# Nanobody mutations against a bacterial protein-tyrosine-phosphatase

Target phosphatase: MTEKKHRILFVCMGNICRSPTAEGLLIEKVNAENTSLKYEIDSCGTHDYHLGHPPDARSQEAAAQRGIDLSDLRSRKIRSSDFEYFDLILVMDNLNRENLMHLCPDDHKYKIKLMLDYLPGHSLDEVPDPYYGGDRGFEEVLDILEEAIEALYEDLC

Starting nanobody, numbered sequentially rather than by an antibody scheme: QVQLVESGGGSVQAGGSLRLSCAASGSDDIIFDMGWYRQAPGKQRELVAAISIVGAPYYADFVKGRFTISRDNAKNTVYLQMNSLKPEDTAVYYCKAEVINPDSYYGLTDYWGQGTQVTVSS

Backbone model:
């Protein structure tokens, strides 16, 4: 018996704020729905400036207040093999998308979509980068990603 | 082969400014990322700032708004505007370019410049 998995990769620049948060949220969603065996979920960055580091402490704190534990996640850079392996590659903003378009083979570019394409009525088109901002930015990222992950999950079902 | 030539280093008093430039030549390959690293005597080389082909900058925490990185893709040149320089900024500054290798499924190859000395006196 074989069932096709949904192989989903979340991408931002450093893989310490937005993309690990999205990974953690979807992991918790599929666990809560008892559907985890149908999914393979990962995250990475377009760059390796934080390679091997856990998520930003501010992202971890914001996620933990909502019951999401990100502490075991580690930053990695996107690999050329990721474009073939994953079915869906979800980027946080247009700069992430444009960076990946330079690295992705043409026949896999169709897999790359903006995370907020799942929220077409939302006032924002992109998940804002909280890294250089104040603490409120991390709560805003959590709010947006929770909504987007719910919509993503419903679409995959 | 990509060659990187840095310029703009020199000596300046604390609080002063310098502008570094690094031009890449010798290949038509696409340069994905360009950036600046520095190394003071007895220390490991550390990232200062980097900027991708799409203009997305990244700064090390110690920069804290004092430096600005920019890039001219038509000239394959990266710039580092360094303001409010401190004696602690004294180092050899190295240019780095990550070049897309089309023959290895969009792999990246790193190239380094020879470095330019920046000296900040009190």
């Amino acid at each position: 018996m074989t069932e096709k998995k949904h192989r989903i990769l979340f991408v931002c620049m450093g893989n310490i704020c937005r993309s690990p948060t999205a990974e953690g949220l979807l992991i918790e969603k599929v666990n809560a729905e008892n559907t985890s065996l149908k999914y393979e979920i990962d995250s990475c960055g377009t760059h390796d400036y934080h390679l091997g580091h856990p998520p930003d402490a501010r992202s971890q704190e914001a996620a933990a207040q909502r019951g999401i534990d990100l502490s075991d996640l580690r930053s990695r850079k996107i690999r050329s093999s990721d474009f073939e392996y994953f079915d869906l590659i979800l980027v946080m903003d247009n700069l992430n998308r444009e960076n990946l378009m330079h690295l992705c083979p043409d026949d896999h570019k169709y897999k790359i979509k903006l995370m907020l394409d799942y929220l077409p009525g939302h006032s924002l088109d992109e998940v804002p980068d909280p890294y250089y901002g104040g603490d409120r930015g991390f709560e805003e990222v959590l709010d947006i990603l929770e909504e987007a992950i719910e919509a993503l999950y419903e679409d995959l079902c | 082969q990509v060659q990187l030539v840095e310029s703009g280093g020199g000596s300046v008093q604390a609080g002063g400014s310098l502008r570094l430039s690094c031009a890449a030549s010798g290949s038509d390959d696409i340069i994905f990322d360009m950036g600046w690293y520095r190394q003071a005597p007895g220390k490991q080389r550390e990232l200062v700032a980097a900027i991708s082909i799409v203009g997305a900058p990244y700064y090390a925490d110690f920069v804290k708004g004092r430096f600005t990185i920019s890039r001219d893709n038509a000239k394959n040149t990266v710039y580092l505007q360094m303001n409010s320089l401190k004696p602690e900024d004294t180092a050899v500054y190295y240019c780095k370019a990550e070049v897309i290798n089309p023959d290895s499924y969009y792999g990246l190859t790193d190239y380094w410049g020879q470095g330019t000395q920046v000296t900040v006196s009190s």

The structures and binding effects described here are all computed, and none has been measured.

## Y58F

Binder Tyr58, in CDR2, lies against target Met13, Tyr49 and His50 and hydrogen-bonds to His50. What happens without its hydroxyl?

The variant ranks about level with the starting design, which is kept. Phe58 still meets target Tyr49 and His50 but loses the hydrogen bond and Met13, while binder Leu108 gains target Leu103. The hydroxyl appears dispensable.

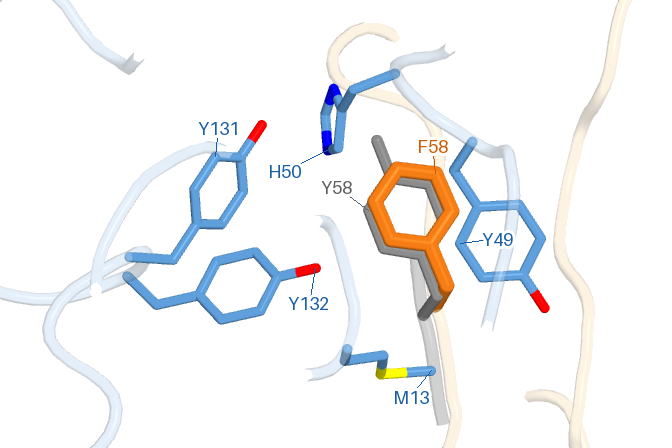
Y58F beside target Met13, Tyr49 and His50, with the old side chain gray, the new one orange and target residues blue. Here and below, any dashes link polar atoms that lie close in one sampled model; the description keeps to bonds found in a majority of the models.

## F32Y + V54A + A56Y

Binder Phe32, in CDR1, contacts target His47, Asn99, His102 and Leu103. In CDR2, Val54 rests on target Leu95, Glu98 and Asn99, and Ala56 grazes Leu95. How does resizing all three affect the design?

It ranks far worse, so the starting design stays. The complex cannot be modelled reliably. Alanine might leave a gap or a tyrosine might crowd the interface, but the mutations cannot be separated.

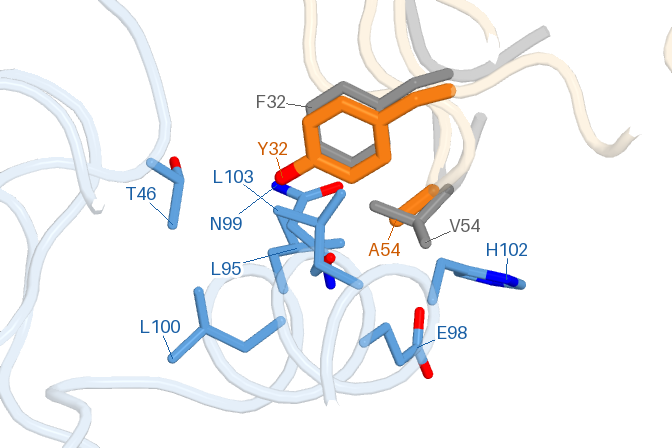
F32Y and V54A near target Thr46, Leu95, Glu98, Asn99, His102 and Leu103.

## I100W

Binder Ile100, in CDR3, sits against target His102 and Leu103. What does a much larger side chain do here?

Tryptophan is predicted to be tolerated, without displacing the starting design. It reaches target Ser80 and Phe83, keeps Leu103 and hydrogen-bonds to that residue's backbone. Other contacts form too, but binder Phe32 loses target His102 and binder Tyr58 no longer lies against target His50. Gains and losses may cancel.

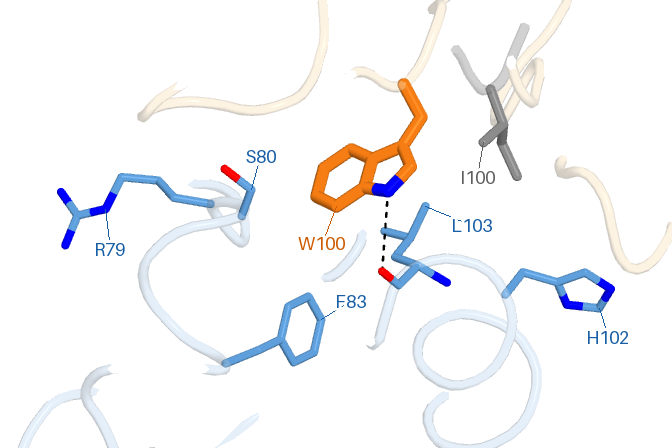
I100W among target Arg79, Ser80, Phe83, His102 and Leu103.

## D33S + S52D + Y58F

Binder Asp33, in CDR1, hydrogen-bonds to target His47 and Tyr49, and binder Ser52, in CDR2, to target Asn99. What follows when they trade side chains and Tyr58, beside target Met13, Tyr49 and His50, becomes phenylalanine?

Computed binding goes up, making this the best design so far, and all three mutations carry forward. Ser33 makes no lasting contact, but Asp52 hydrogen-bonds to both target His47 and Asn99. Phe58 retains its three neighbors. Since Y58F alone changed little, the relocated carboxylate, able to accept hydrogen bonds from two partners, is a plausible but unproven cause.

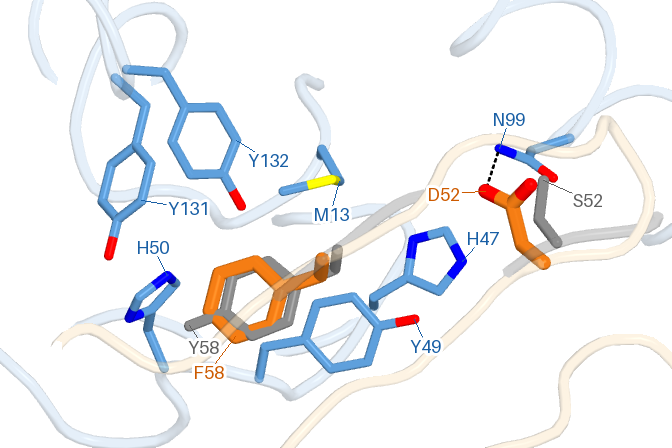
Y58F and S52D with target Met13, His47, Tyr49, His50 and Asn99.

## I100V

Binder Ile100 contacts target His102 and Leu103. Does removing one carbon matter?

The mutation is predicted to impair binding and is dropped. Val100 only brushes those two residues, and binder Tyr106 also loses target Leu103. Given that tryptophan was tolerated, this position probably needs enough reach to meet the target helix.

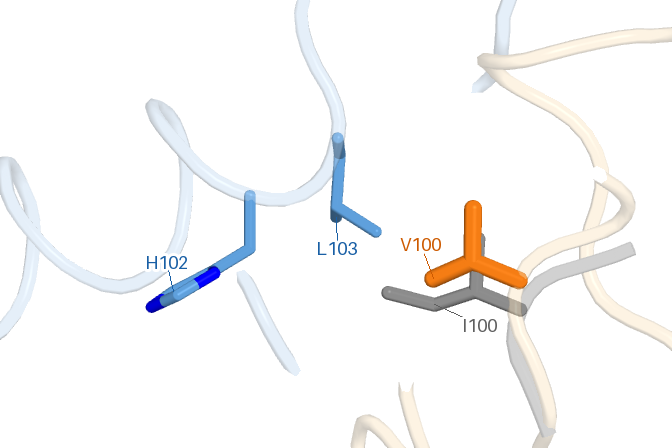
I100V opposite target His102 and Leu103.

## A56T + F58L + Y105F

Binder Ala56 grazes target Leu95, binder Phe58 covers target Met13, Tyr49 and His50, and binder Tyr105, in CDR3, leans on target Pro105. How do these three replacements fare?

The variant is far inferior by the score and is set aside. Thr56 picks up target Met13, but Leu58 keeps only Tyr49, and Phe105 leaves Pro105 for a faint touch on Ser80. Leucine may lack the broad face needed to span target Tyr49 and His50, though the blame could be shared.

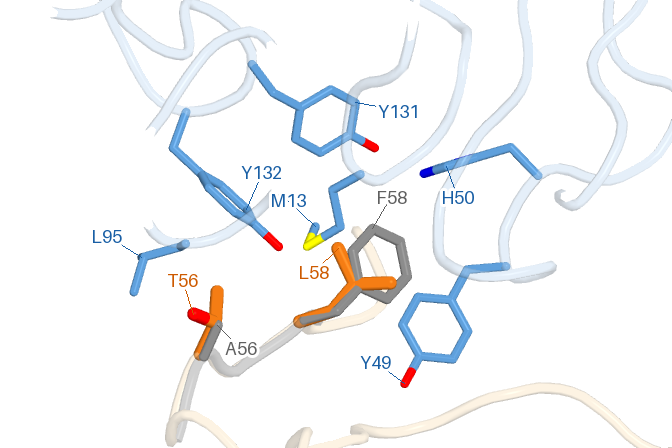
F58L and A56T near target Met13, Tyr49, His50 and Leu95.

## F32G

Binder Phe32 now touches target His47, Asn99 and Leu103. What is the effect of removing its side chain?

Computed binding falls sharply, and Phe32 is retained. No dependable binding geometry emerges. This single mutation suggests that the ring is an anchor linking the target's His47 loop to its Asn99 helix, although glycine may also loosen CDR1.

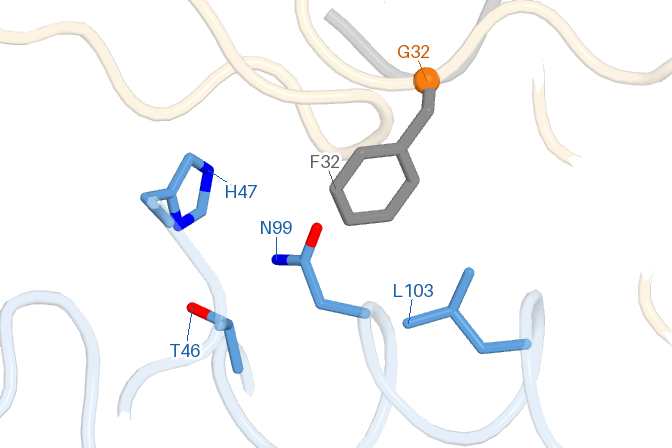
F32G facing target Thr46, His47, Asn99 and Leu103.

## F58G + I100L + Y105N

Binder Phe58 meets target Met13, Tyr49 and His50, binder Ile100 meets target His102 and Leu103, and binder Tyr105 meets target Pro105. Where does changing all three leave the design?

It ranks worse than the best design so far, which stands. Gly58 and Leu100 hardly reach the target. Asn105 forms hydrogen bonds with target Ser80, and binder Lys96 gains a salt bridge to target Asp48, but these polar additions apparently fail to replace the lost packing.

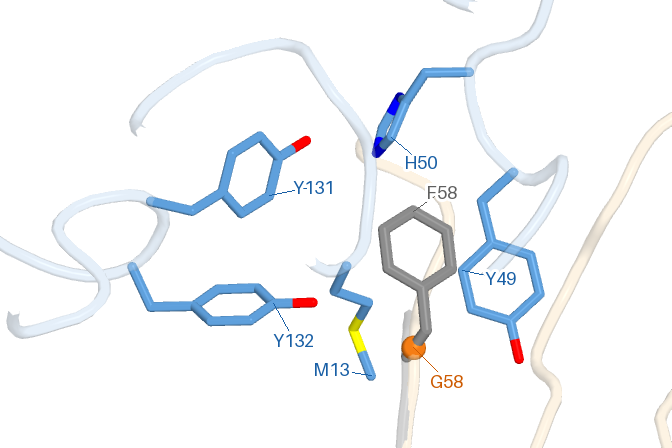
F58G beside target Met13, Tyr49 and His50.

## I53Y + V54N + Y106L

In CDR2, binder Ile53 touches target His102, and Val54 touches target Leu95, Glu98 and Asn99. In CDR3, Tyr106 lies against target Leu103 and Pro105. What comes of replacing them together?

The combination is predicted to be very damaging and is discarded. The nanobody's placement becomes too uncertain to read contacts from. All three positions face the same target helix, so its fit may be disturbed at several points.

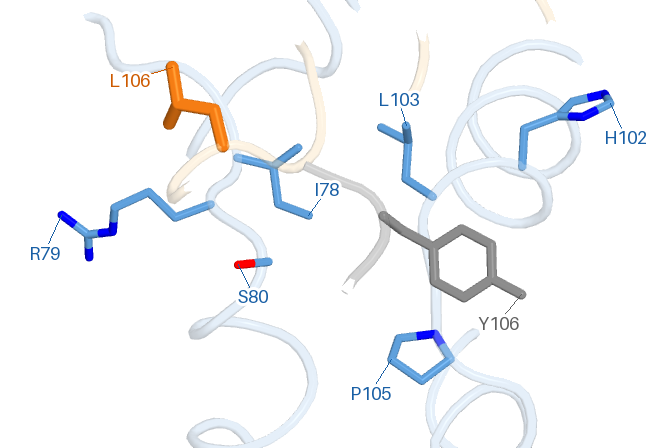
Y106L, laid onto the earlier design's pose, near target His102, Leu103 and Pro105.

## V54F + F58Y + Y105D

Binder Val54 contacts target Leu95, Glu98 and Asn99, binder Phe58 contacts target Met13, Tyr49 and His50, and binder Tyr105 contacts target Pro105. What do a new ring, a restored hydroxyl and an acid bring?

This variant ranks far worse, and none of it is kept. Phe54 adds target His102, Tyr58 hydrogen-bonds to target His50, and Asp105 forms a salt bridge with target Arg79. However, binder Asp52 loses its hydrogen bond to target His47, binder Glu98 its salt bridge to target Lys77, and binder Ile100 its contact with target Leu103. The new interactions seem to come at the expense of more valuable ones.

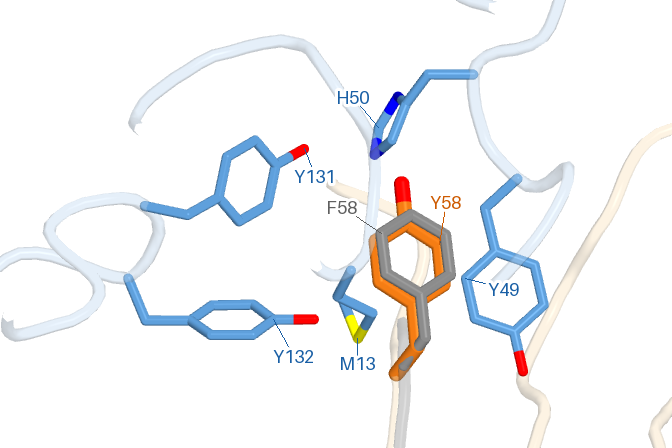
F58Y with target Met13, Tyr49, His50 and Tyr131.

## V54R + Y106F + L108I

Binder Val54 sits on target Leu95, Glu98 and Asn99. Binder Tyr106 and Leu108, both in CDR3, touch target Leu103, and Tyr106 also reaches target Pro105. How does an arginine fare alongside two conservative mutations?

Computed binding drops steeply, leaving the best design so far unchanged. The modelled complex is unreliable. Arginine could in principle pair with target Glu98, but its bulk and charge may not suit the space valine fills. The CDR3 mutations could also contribute.

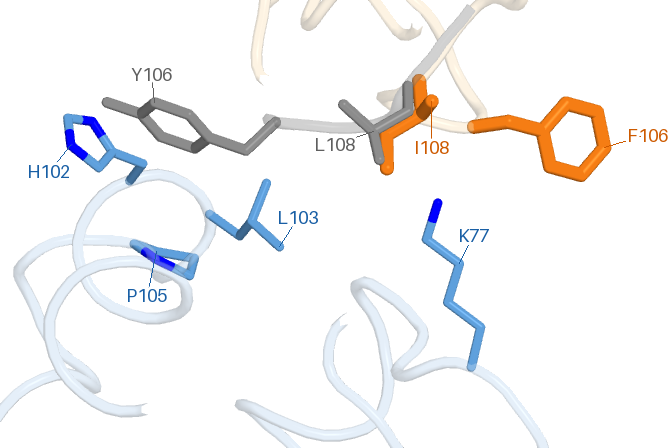
Y106F and L108I, laid onto the earlier design's pose, near target Lys77, His102, Leu103 and Pro105.

## F32Y + P102K + T109E

Binder Phe32 contacts target His47, Asn99 and Leu103, while binder Pro102 and Thr109, in CDR3, have no persistent partner. What is the result of adding a hydroxyl and two charges?

The variant is predicted to improve binding, and all three mutations pass into the new best design so far. Tyr32 preserves the ring's contacts and adds a hydrogen bond to the backbone of target Thr46. Lys102 and Glu109 stay clear of the target. The new bond is the most visible explanation, though it is not isolated. This also hints that V54A or A56Y caused the earlier setback involving F32Y.

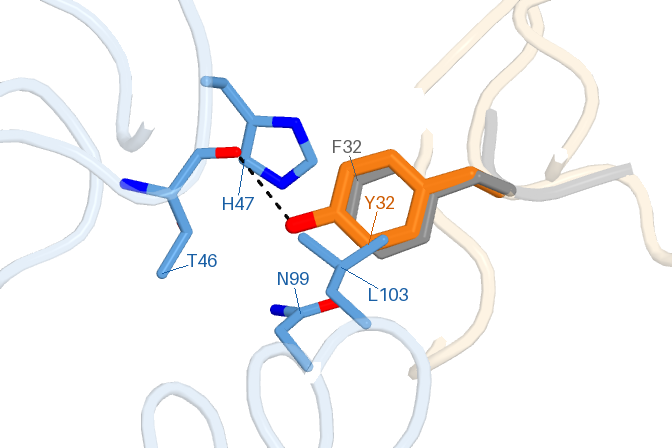
F32Y among target Thr46, His47, Asn99 and Leu103.

## Y32S + V54L + K96I

Binder Tyr32 bonds to target Thr46 and touches His47, Asn99 and Leu103. Binder Val54 meets target Leu95, Glu98 and Asn99, and binder Lys96, in CDR3, skims target Asp48. How does this trio of mutations rank?

It is far inferior by the score and goes no further. No trustworthy complex is obtained. Serine keeps a hydroxyl but lacks the ring, so the result echoes F32G, although the other two mutations may share responsibility.

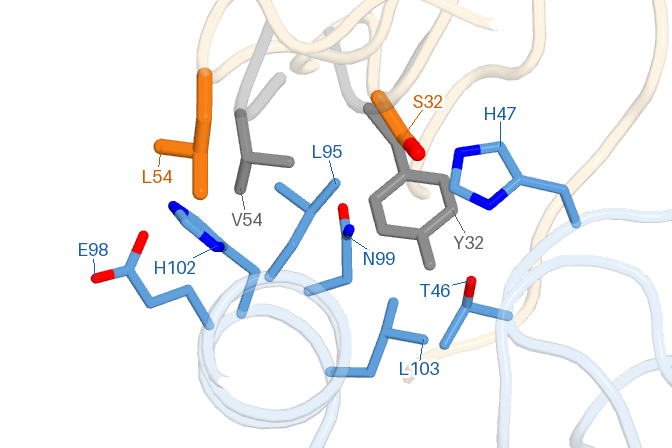
V54L and Y32S near target Thr46, His47, Leu95, Glu98, Asn99 and Leu103.

## I30D

Binder Ile30, in CDR1, has no stable contact with the target. What does aspartate do there?

The mutation is predicted to be advantageous and joins the best design so far. Asp30 makes no lasting contact either, so contacts do not explain the gain. An effect on loop shape or long-range electrostatics is possible.

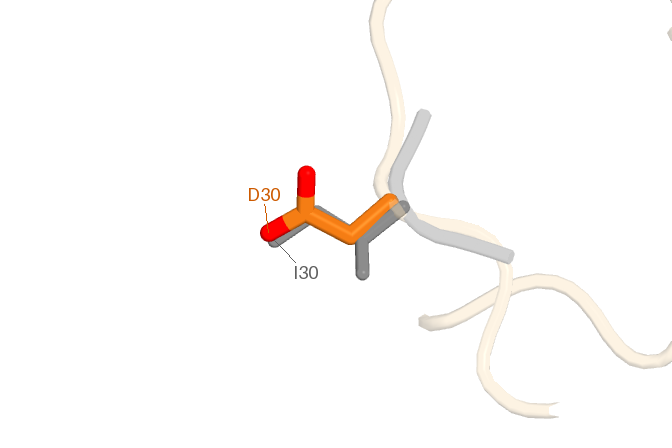
I30D, with no target residue close enough to be drawn.

## I53L

Binder Ile53 rests against target His102. Is its isomer any different?

Leucine ranks worse, so Ile53 stays. Leu53 still touches target His102, leaving the loss unexplained by contacts. Isoleucine's branching next to the backbone may suit CDR2 better.

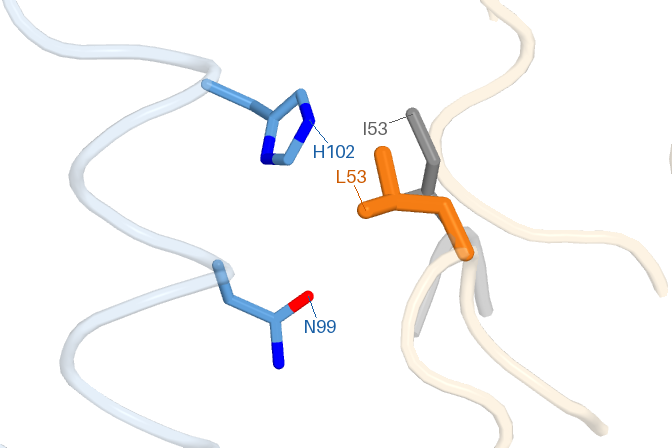
I53L beside target Asn99 and His102.

## The resulting design and what the target favors

The best design overall carries I30D + F32Y + D33S + S52D + Y58F + P102K + T109E. It ranks far better than the start, and its interface is predicted with confidence.

Final nanobody: QVQLVESGGGSVQAGGSLRLSCAASGSDDDIYSMGWYRQAPGKQRELVAAIDIVGAPFYADFVKGRFTISRDNAKNTVYLQMNSLKPEDTAVYYCKAEVINKDSYYGLEDYWGQGTQVTVSS

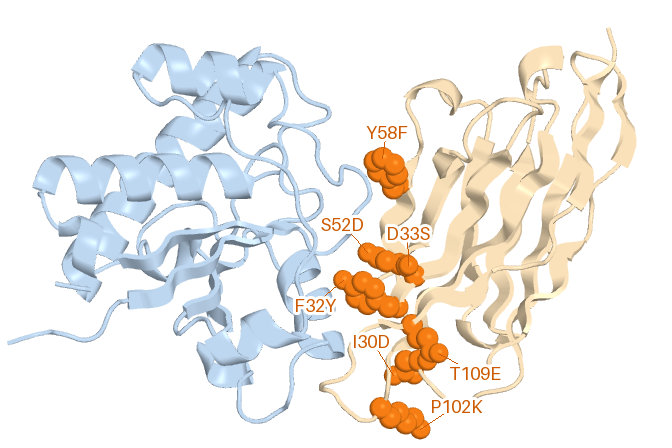
The whole final complex, with the target pale blue, the binder pale orange and side chains that differ from the start as orange spheres.

The predictions favor an aromatic ring at binder position 32, spanning target His47, Asn99 and Leu103, with tyrosine also reaching the Thr46 backbone. They favor a second ring, phenylalanine or tyrosine, at binder position 58 against target Tyr49 and His50. Aspartate at binder position 52, adopted together with Ser33, bridges target His47 and Asn99. Aspartate is also favored at binder position 30, away from the target.

Along the target helix from Leu95 to Leu103, the predictions favor branched hydrophobic binder residues: Ile53, Val54 and Ile100, with tryptophan tolerated at 100. Every variant that replaced Val54 ranked far worse, though each carried other mutations. The final model also holds a salt bridge from binder Glu98 to target Lys77 and a contact from binder Tyr105 to target Pro105.

The predictions disfavor removing either ring at binder positions 32 and 58, shortening Ile100, swapping Ile53 for leucine, and gaining polar contacts near target Arg79 and Ser80 at the cost of the central packing.